User: The target is PCu(A)C, a copper chaperone from Acetobacter, possibly just one domain of it. The binder is an 84-residue minibinder.

Target: MKLHAHLGILPALFAGLLVHTPAHAEDRDPGKSIPGQENAQKDIEITNVSMQLVRPAGHVYALYFTLTNKGENAHLVTNVSSASCRTLVGHHSDQESTSGTLSLFTHLSLPANTTLVFPHGGYHLLCLDPDPALKAGQNVTFTFSFLGGSSKDVTVAVDPGKATE

Starting binder: MSFSKEERKKVAKEIVEEVLKRNPELKDIVEKYINKPEADIFLYNLSFQYKKGEKSFDEVAKKFREFLEYLKEVDENVLKDEEQ

Computed backbone of the complex, before any changes:
């Protein structure tokens, strides 16, 4: 009835009309607008690293650690990977997984002179679908990647103590 | 000794309130992230550093402000495509 205007809108061709280029389009390189990003591997320390089997039936390991940015510039963790884990995701010991928690280590901010602890009972990484041969005592290398393109490796032996289930 | 979950949450709340009081322009980024793991991890660590005497309250509030400012920069310049 009054709303027969349906026919008038379709051929819309949004070609460029919607150029809400909001910004002042000067920031083309995100790492460039934040000083010292190429130095993340020198500024970031990864310490107190432990790795444990936490779900034996599913062969799921957890990685616990401390991140310290001892530098004068902020940094961003953009990824964590390991050849021994098909999938690495964020997790919290007593919370159900959300997309925000699973993706936590794709965008973790580390301001200058900051220490973040990832302890048992809190936020940590889960290693899913690990190498089937992985067992206690074996070394696993994890690579933390940062905004600006640098990365840092840490190697940890799988803790022989172990979780029930 | 113990720094109970309730005490930690109280300190975290006070940190957030102080930062917003002094920096109202950070309200939008706080609202976006306050319930996300990034903020939770950071506030947990700052509250603990305050309780241990490693940092004063002013120092932890300053660190949280710096975190929010960096997060705003990252959110605007690195994470523009906020796909669900």
């Amino acid at each position: 009835m009054k709303l027969h205007a349906h026919l008038g809108i379709l051929p819309a061709l949004f070609a460029g009309l919607l150029v809400h280029t909001p910004a002042h389009a000067e920031d083309r390189d995100p790492g460039k607008s934040i000083p010292g990003q190429e130095n993340a591997q020198k500024d970031i320390e990864i310490t107190n690293v432990s790795m444990q089997l936490v779900r034996p039936a599913g062969h799921v390991y957890a990685l616990y650690f401390t991140l310290t940015n001892k530098g004068e510039n902020a940094h961003l963790v953009t990824n964590v990977s390991s050849a021994s884990c098909r999938t690495l995701v964020g997790h919290h010991s007593d919370q159900e997984s959300t997309s925000g928690t699973l993706s936590l280590f794709t965008h973790l901010s580390l301001p200058a002179n900051t220490t973040l602890v990832f302890p048992h009972g809190g936020y940590h990484l889960l290693c899913l679908d690990p190498d089937p041969a992985l067992k206690a005592g074996q070394n696993v290398t994890f690579t933390f990647s940062f905004l600006g393109g640098s990365s840092k490796d840490v190697t940890v032996a799988v803790d022989p103590g172990k979780a029930t289930e | 000794m113990s720094f109970s979950k309730e005490e930690r949450k109280k300190v975290a709340k006070e940190i957030v309130e102080e930062v917003l009081k002094r920096n109202p322009e950070l309200k939008d980024i706080v609202e976006k992230y306050i319930n996300k793991p990034e903020a939770d991890i950071f506030l947990y660590n700052l509250s603990f550093q305050y309780k241990k005497g490693e940092k004063s309250f002013d120092e932890v509030a300053k660190k949280f402000r710096e975190f929010l400012e960096y997060l705003k920069e990252v959110d605007e310049n690195v994470l523009k495509d906020e796909e669900q």

Where does it sit?

Expert: Its third and fourth helices lie across a largely β-strand surface, including the target's H75, L76, S109, L116, F118 and Y123, with L104 and H107 in a neighboring loop. Every structure and binding effect here, however plausible, is computed rather than measured.

User: The first round edits the binder with E38D and E73N. What is the predicted effect on binding?

Expert: Decline. The binder's E38, on helix 3, lies against target L104 and hydrogen-bonds to target H107, while its E73, on helix 4, only grazes target I34. Both replacements are shorter, but the variant has no reliable placement, so the cause is unclear.

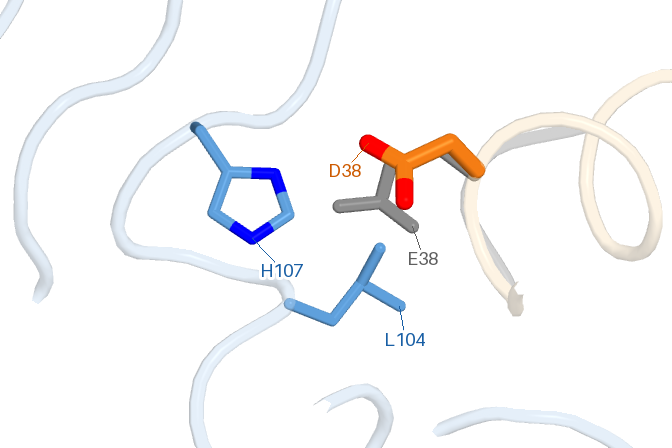
E38D near target L104 and H107, with the old side chain gray, the new one orange and target residues blue. The close-ups each come from a single predicted structure, whose polar contacts are dashed; a bond that most other predictions lack is treated as absent in the text.

User: Do F42L and Y70D together raise predicted affinity?

Expert: No, they reduce it. On helix 3, F42 covers target P111, T114 and L116; leucine only brushes the last two. On helix 4, Y70 spreads over target I34, A74, H75, L76 and S109 and hydrogen-bonds to L76's backbone. Aspartate scarcely reaches A74, and the binder shifts. A small, charged group probably suits that patch poorly.

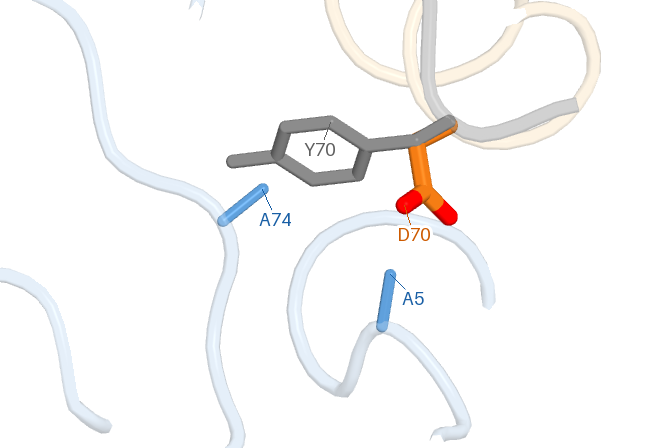
Y70D with target A5 and A74, the old binder overlaid on the new pose.

User: I need something at least as good as the current lead. Does E38D with K63Q and E73K clear that bar?

Expert: No, it is predicted to fall short. D38 keeps the hydrogen bond to target H107 but loses the packing there and on L104. On helix 4, K63 bonds to the target backbone at A112 and N113; glutamine trades A112 for T114. K73 settles against target I34, which may not offset the losses.

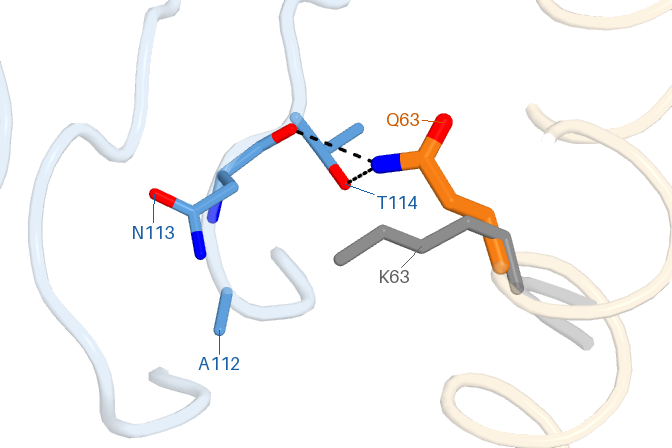
K63Q beside target A112, N113 and T114.

User: Does combining E38A, Y70Q and N77Q hurt or help predicted binding?

Expert: It hurts. Alanine cannot make E38's hydrogen bond, and glutamine lacks Y70's broad ring. N77, further along helix 4, only skims target P30 and S33 to begin with. The new pose is too uncertain to show which loss matters.

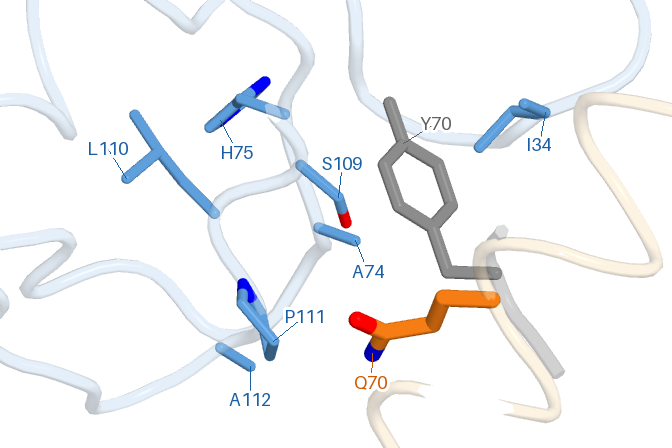
Y70Q with target residues including I34, A74, H75 and S109.

User: Are E73L, V74R and L79E a predicted improvement?

Expert: No, binding is about the same. L73 and E79 find no stable partner, giving up light contact with target I34 and packing on H107, respectively. R74 only brushes target L76, where valine rests snugly. As the binder shifts, its E38 bond and F67 packing go, but its K5 pairs with target D94 and its Y44 meets target P119, perhaps compensating.

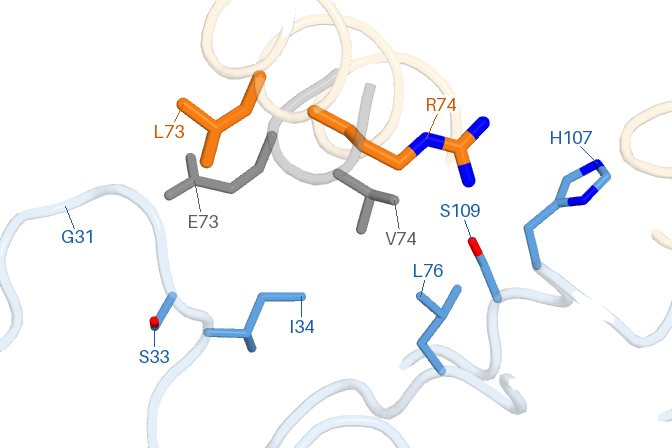
V74R and E73L near target I34, L76, H107 and S109.

User: Is the binder expected to be worse than the current lead after D40I and E73N?

Expert: Yes, it is predicted to bind worse. D40, on helix 3, leans on target Y123 and hydrogen-bonds to it, a bond isoleucine's side chain cannot make. No dependable pose emerges, though, and E73N could also contribute.

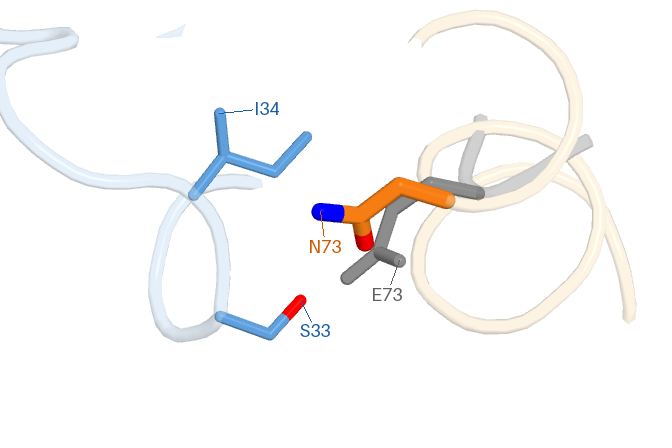
E73N beside target S33 and I34.

User: Give me a brief prediction for P37L, Q49A and E73N.

Expert: Steep decline. The binder's P37, early in helix 3, nestles among target G100, T101, L104 and Y123, and its Q49 bonds to the backbone of target T115. Leucine may fit poorly where the compact proline sits, and alanine forfeits the bond. With E73N present and the placement unresolved, these remain inferences.

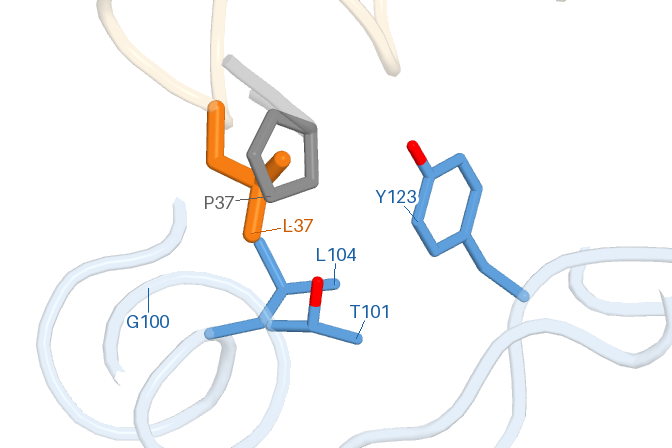
P37L among target G100, T101, L104 and Y123.

User: Is D40N with Q49Y a predicted gain in affinity?

Expert: No, a loss. N40 and Y49 stay marginally in touch with target Y123 and T115, but neither keeps its predecessor's hydrogen bond. The binder moves, and its E38 stops packing on target H107. These polar contacts may depend on the original charge and reach.

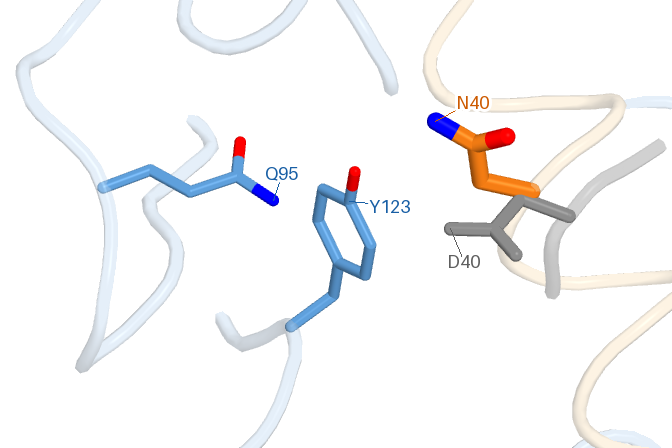
D40N near target Q95 and Y123.

User: Does E38S with E73L at least match the current lead?

Expert: Yes, it is predicted to surpass it, and becomes the current lead. Serine gives up E38's bond and only skims target L104, H107 and L108. In the shifted pose, the binder's Y33, on helix 2, takes over packing and bonding with H107, and its Y70 gains target Q37. L73 now rests on target I34, a natural hydrophobic pairing. Smaller side chains at 38 also appear in losing variants, so size alone cannot explain this.

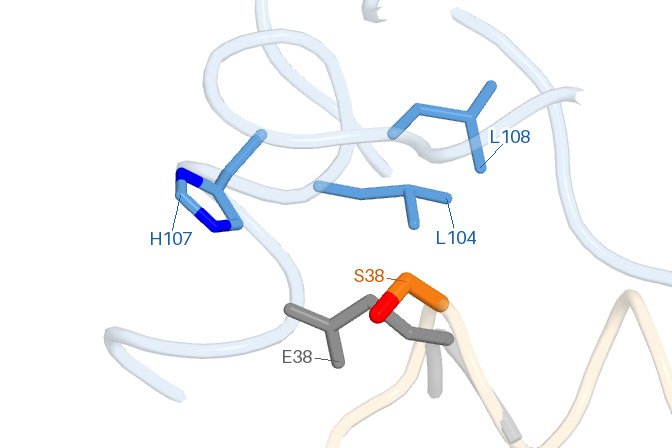
E38S beside target L104, H107 and L108.

User: Do F42L and N77Y hurt or help in the prediction?

Expert: They help, and both carry forward. L42 keeps only target P111, while Y77 turns a glancing touch on target S33 into packing across P30, S33 and I34. That added surface plausibly outweighs the binder's lost contacts, from Y33 to target H107 and from L71 to target S109, though neither edit is tested alone.

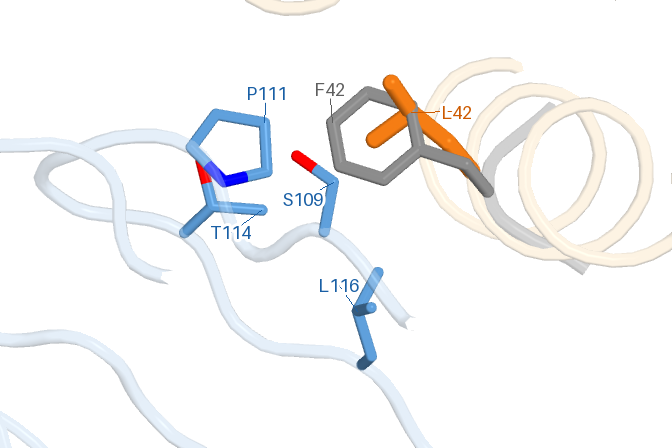
F42L near target S109, P111, T114 and L116.

User: Does the variant with P37H, Y70V and Y77N improve predicted binding?

Expert: No, it is a large regression, with no trustworthy pose. Histidine brings a bulkier, polar ring to the binder's P37 site. Valine cannot reproduce Y70's hydrogen bonds to target Q37 and L76, and asparagine removes the ring just gained at 77. Any of these could contribute.

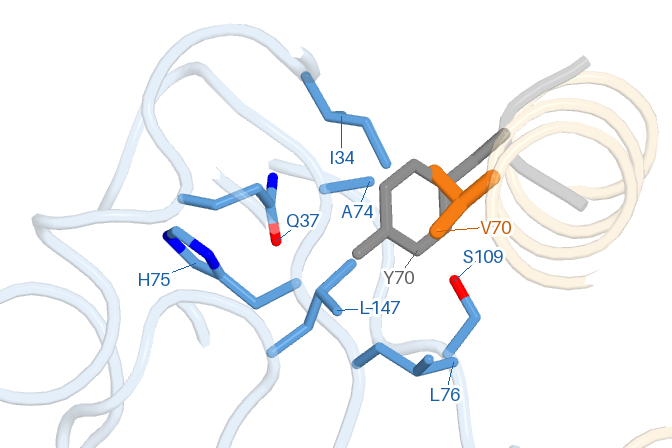
Y70V with target residues including Q37, A74, H75 and L76.

User: Is predicted binding worse after F67M and Y77I?

Expert: No, it is about the same, so the current lead stays. On helix 4, M67 retains target P111 but releases S109, which the binder's L71 picks up. I77 keeps target P30 and I34, dropping S33, and Y70 regains I34. Nonaromatic hydrophobic side chains seem adequate here, at least together.

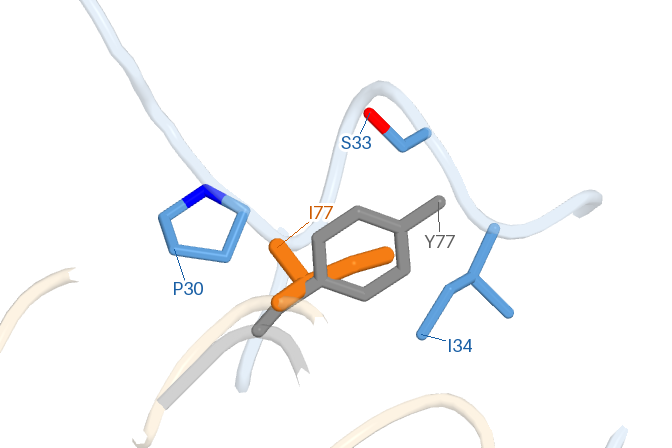
Y77I beside target P30, S33 and I34.

User: Sum up the predicted effect of I41V and Y70T.

Expert: Sharp decline. In helix 3, V41 still meets target L104, F118 and Y123 but loses isoleucine's contact with L116. T70 keeps only target A74, without tyrosine's hydrogen bonds, and the binder shifts. The greater loss of contact is at 70, making it the likelier cause.

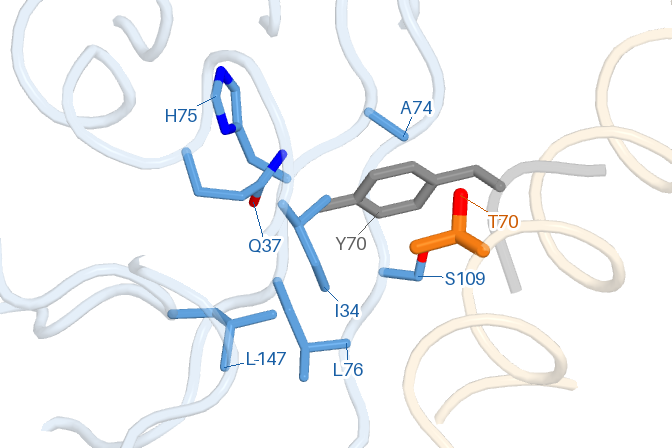
Y70T with target residues including Q37, A74, H75 and L76.

User: Do F3V, R8H and L71Q increase predicted affinity?

Expert: Yes, affinity is expected to improve, making this the current lead. Binder positions 3 and 8, near the N-terminus, have no lasting target contact before or after. On helix 4, L71 only brushes target S109, whereas glutamine's amide hydrogen-bonds to it and H107, suiting these polar partners. The binder's M1 also gains target P119, its K5 forms a salt bridge with D94, and its Y70 meets I34. Q71 is a plausible contributor, but the other edits may act indirectly.

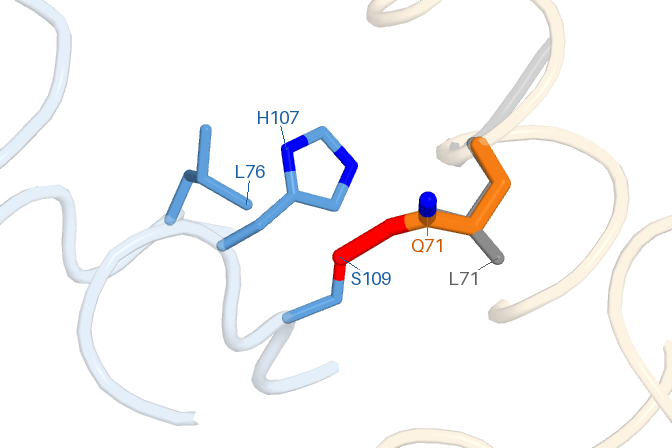
L71Q near target L76, H107 and S109, the old binder overlaid on the new pose.

User: Is K5E with Y70N at least as good as the current lead?

Expert: No, it is predicted to fall far short. Glutamate at 5, on helix 1, has the same charge as target D94, and the salt bridge disappears. N70 holds none of tyrosine's contacts. As the binder moves, its Q71 loses the bond to target H107 and its L73 leaves I34.

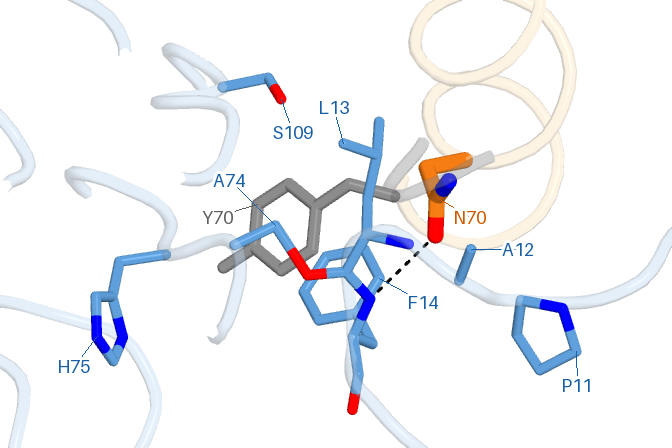
Y70N with target residues including A74, H75 and S109.

User: Are Y70M and Y77F expected to hurt or help?

Expert: To hurt, badly. Methionine packs on target A74, H75 and S109 but loses I34, Q37, L76 and the hydrogen bonds. F77 moves from target I34 to P30. The binder gains contacts around target P111 to N113, but loses its M1 packing, K5 salt bridge and Q71 bond to H107. Hydrophobic bulk alone seems insufficient at 70.

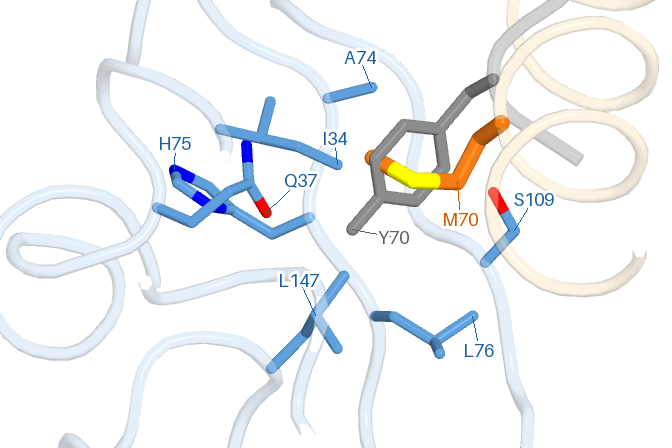
Y70M with target residues including I34, Q37, A74, H75 and L76.

User: Do Y70I and Q71N improve on the current lead?

Expert: No, the prediction is a major regression. N71 preserves the bonds to target H107 and S109, but I70 reaches only A74 and H75. The binder's M1 and V78 also lose target P119 and L147, respectively. This points toward the missing tyrosine.

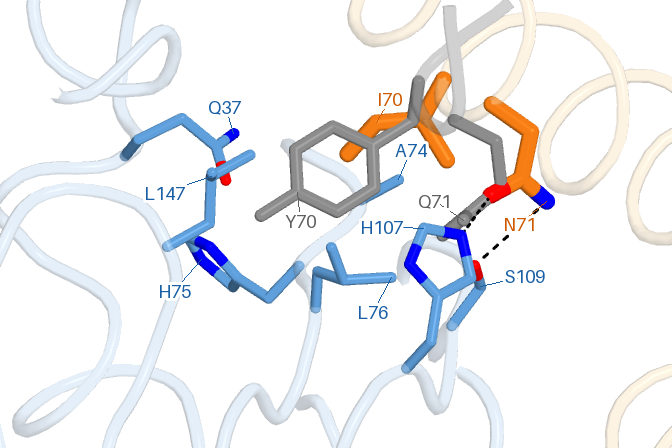
Y70I and Q71N with target residues including A74, H75, H107 and S109.

User: Which design is best overall?

Expert: The one carrying F3V, R8H, E38S, F42L, L71Q, E73L and N77Y. It is predicted to bind far better than the start, with a confidently modelled interface.

Final binder: MSVSKEEHKKVAKEIVEEVLKRNPELKDIVEKYINKPSADILLYNLSFQYKKGEKSFDEVAKKFREFLEYQKLVDEYVLKDEEQ

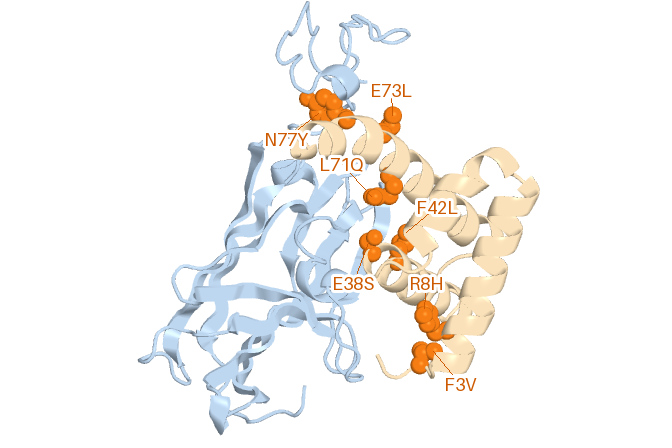
The final complex, target pale blue and binder pale orange, with changed side chains as orange spheres.

User: What does this target want from a binder?

Expert: The predictions most consistently favor tyrosine at binder position 70, its ring spanning the target's A74 to L76 patch and its hydroxyl available for hydrogen bonding. Every replacement loses, though always alongside other edits.

On helix 3, they favor compact P37 and hydrophobic I41 against the target's Y123 region, with D40 bonding to Y123 and N45 and Q49 to the target backbone at V117 and T115. Serine at 38 and leucine at 42 are accommodated.

On helix 4, they favor an amide at 71 for target H107 and S109, and hydrophobic side chains at 73 and 77 for target I34. Near the binder's N-terminus, a positive K5 complements target D94.

They argue against trading away Y70, enlarging P37, dropping the hydrogen bonds from D40 and Q49, or reversing K5's charge. Asparagine at 73 is also suspect, since no variant carrying it settles into a reliable pose.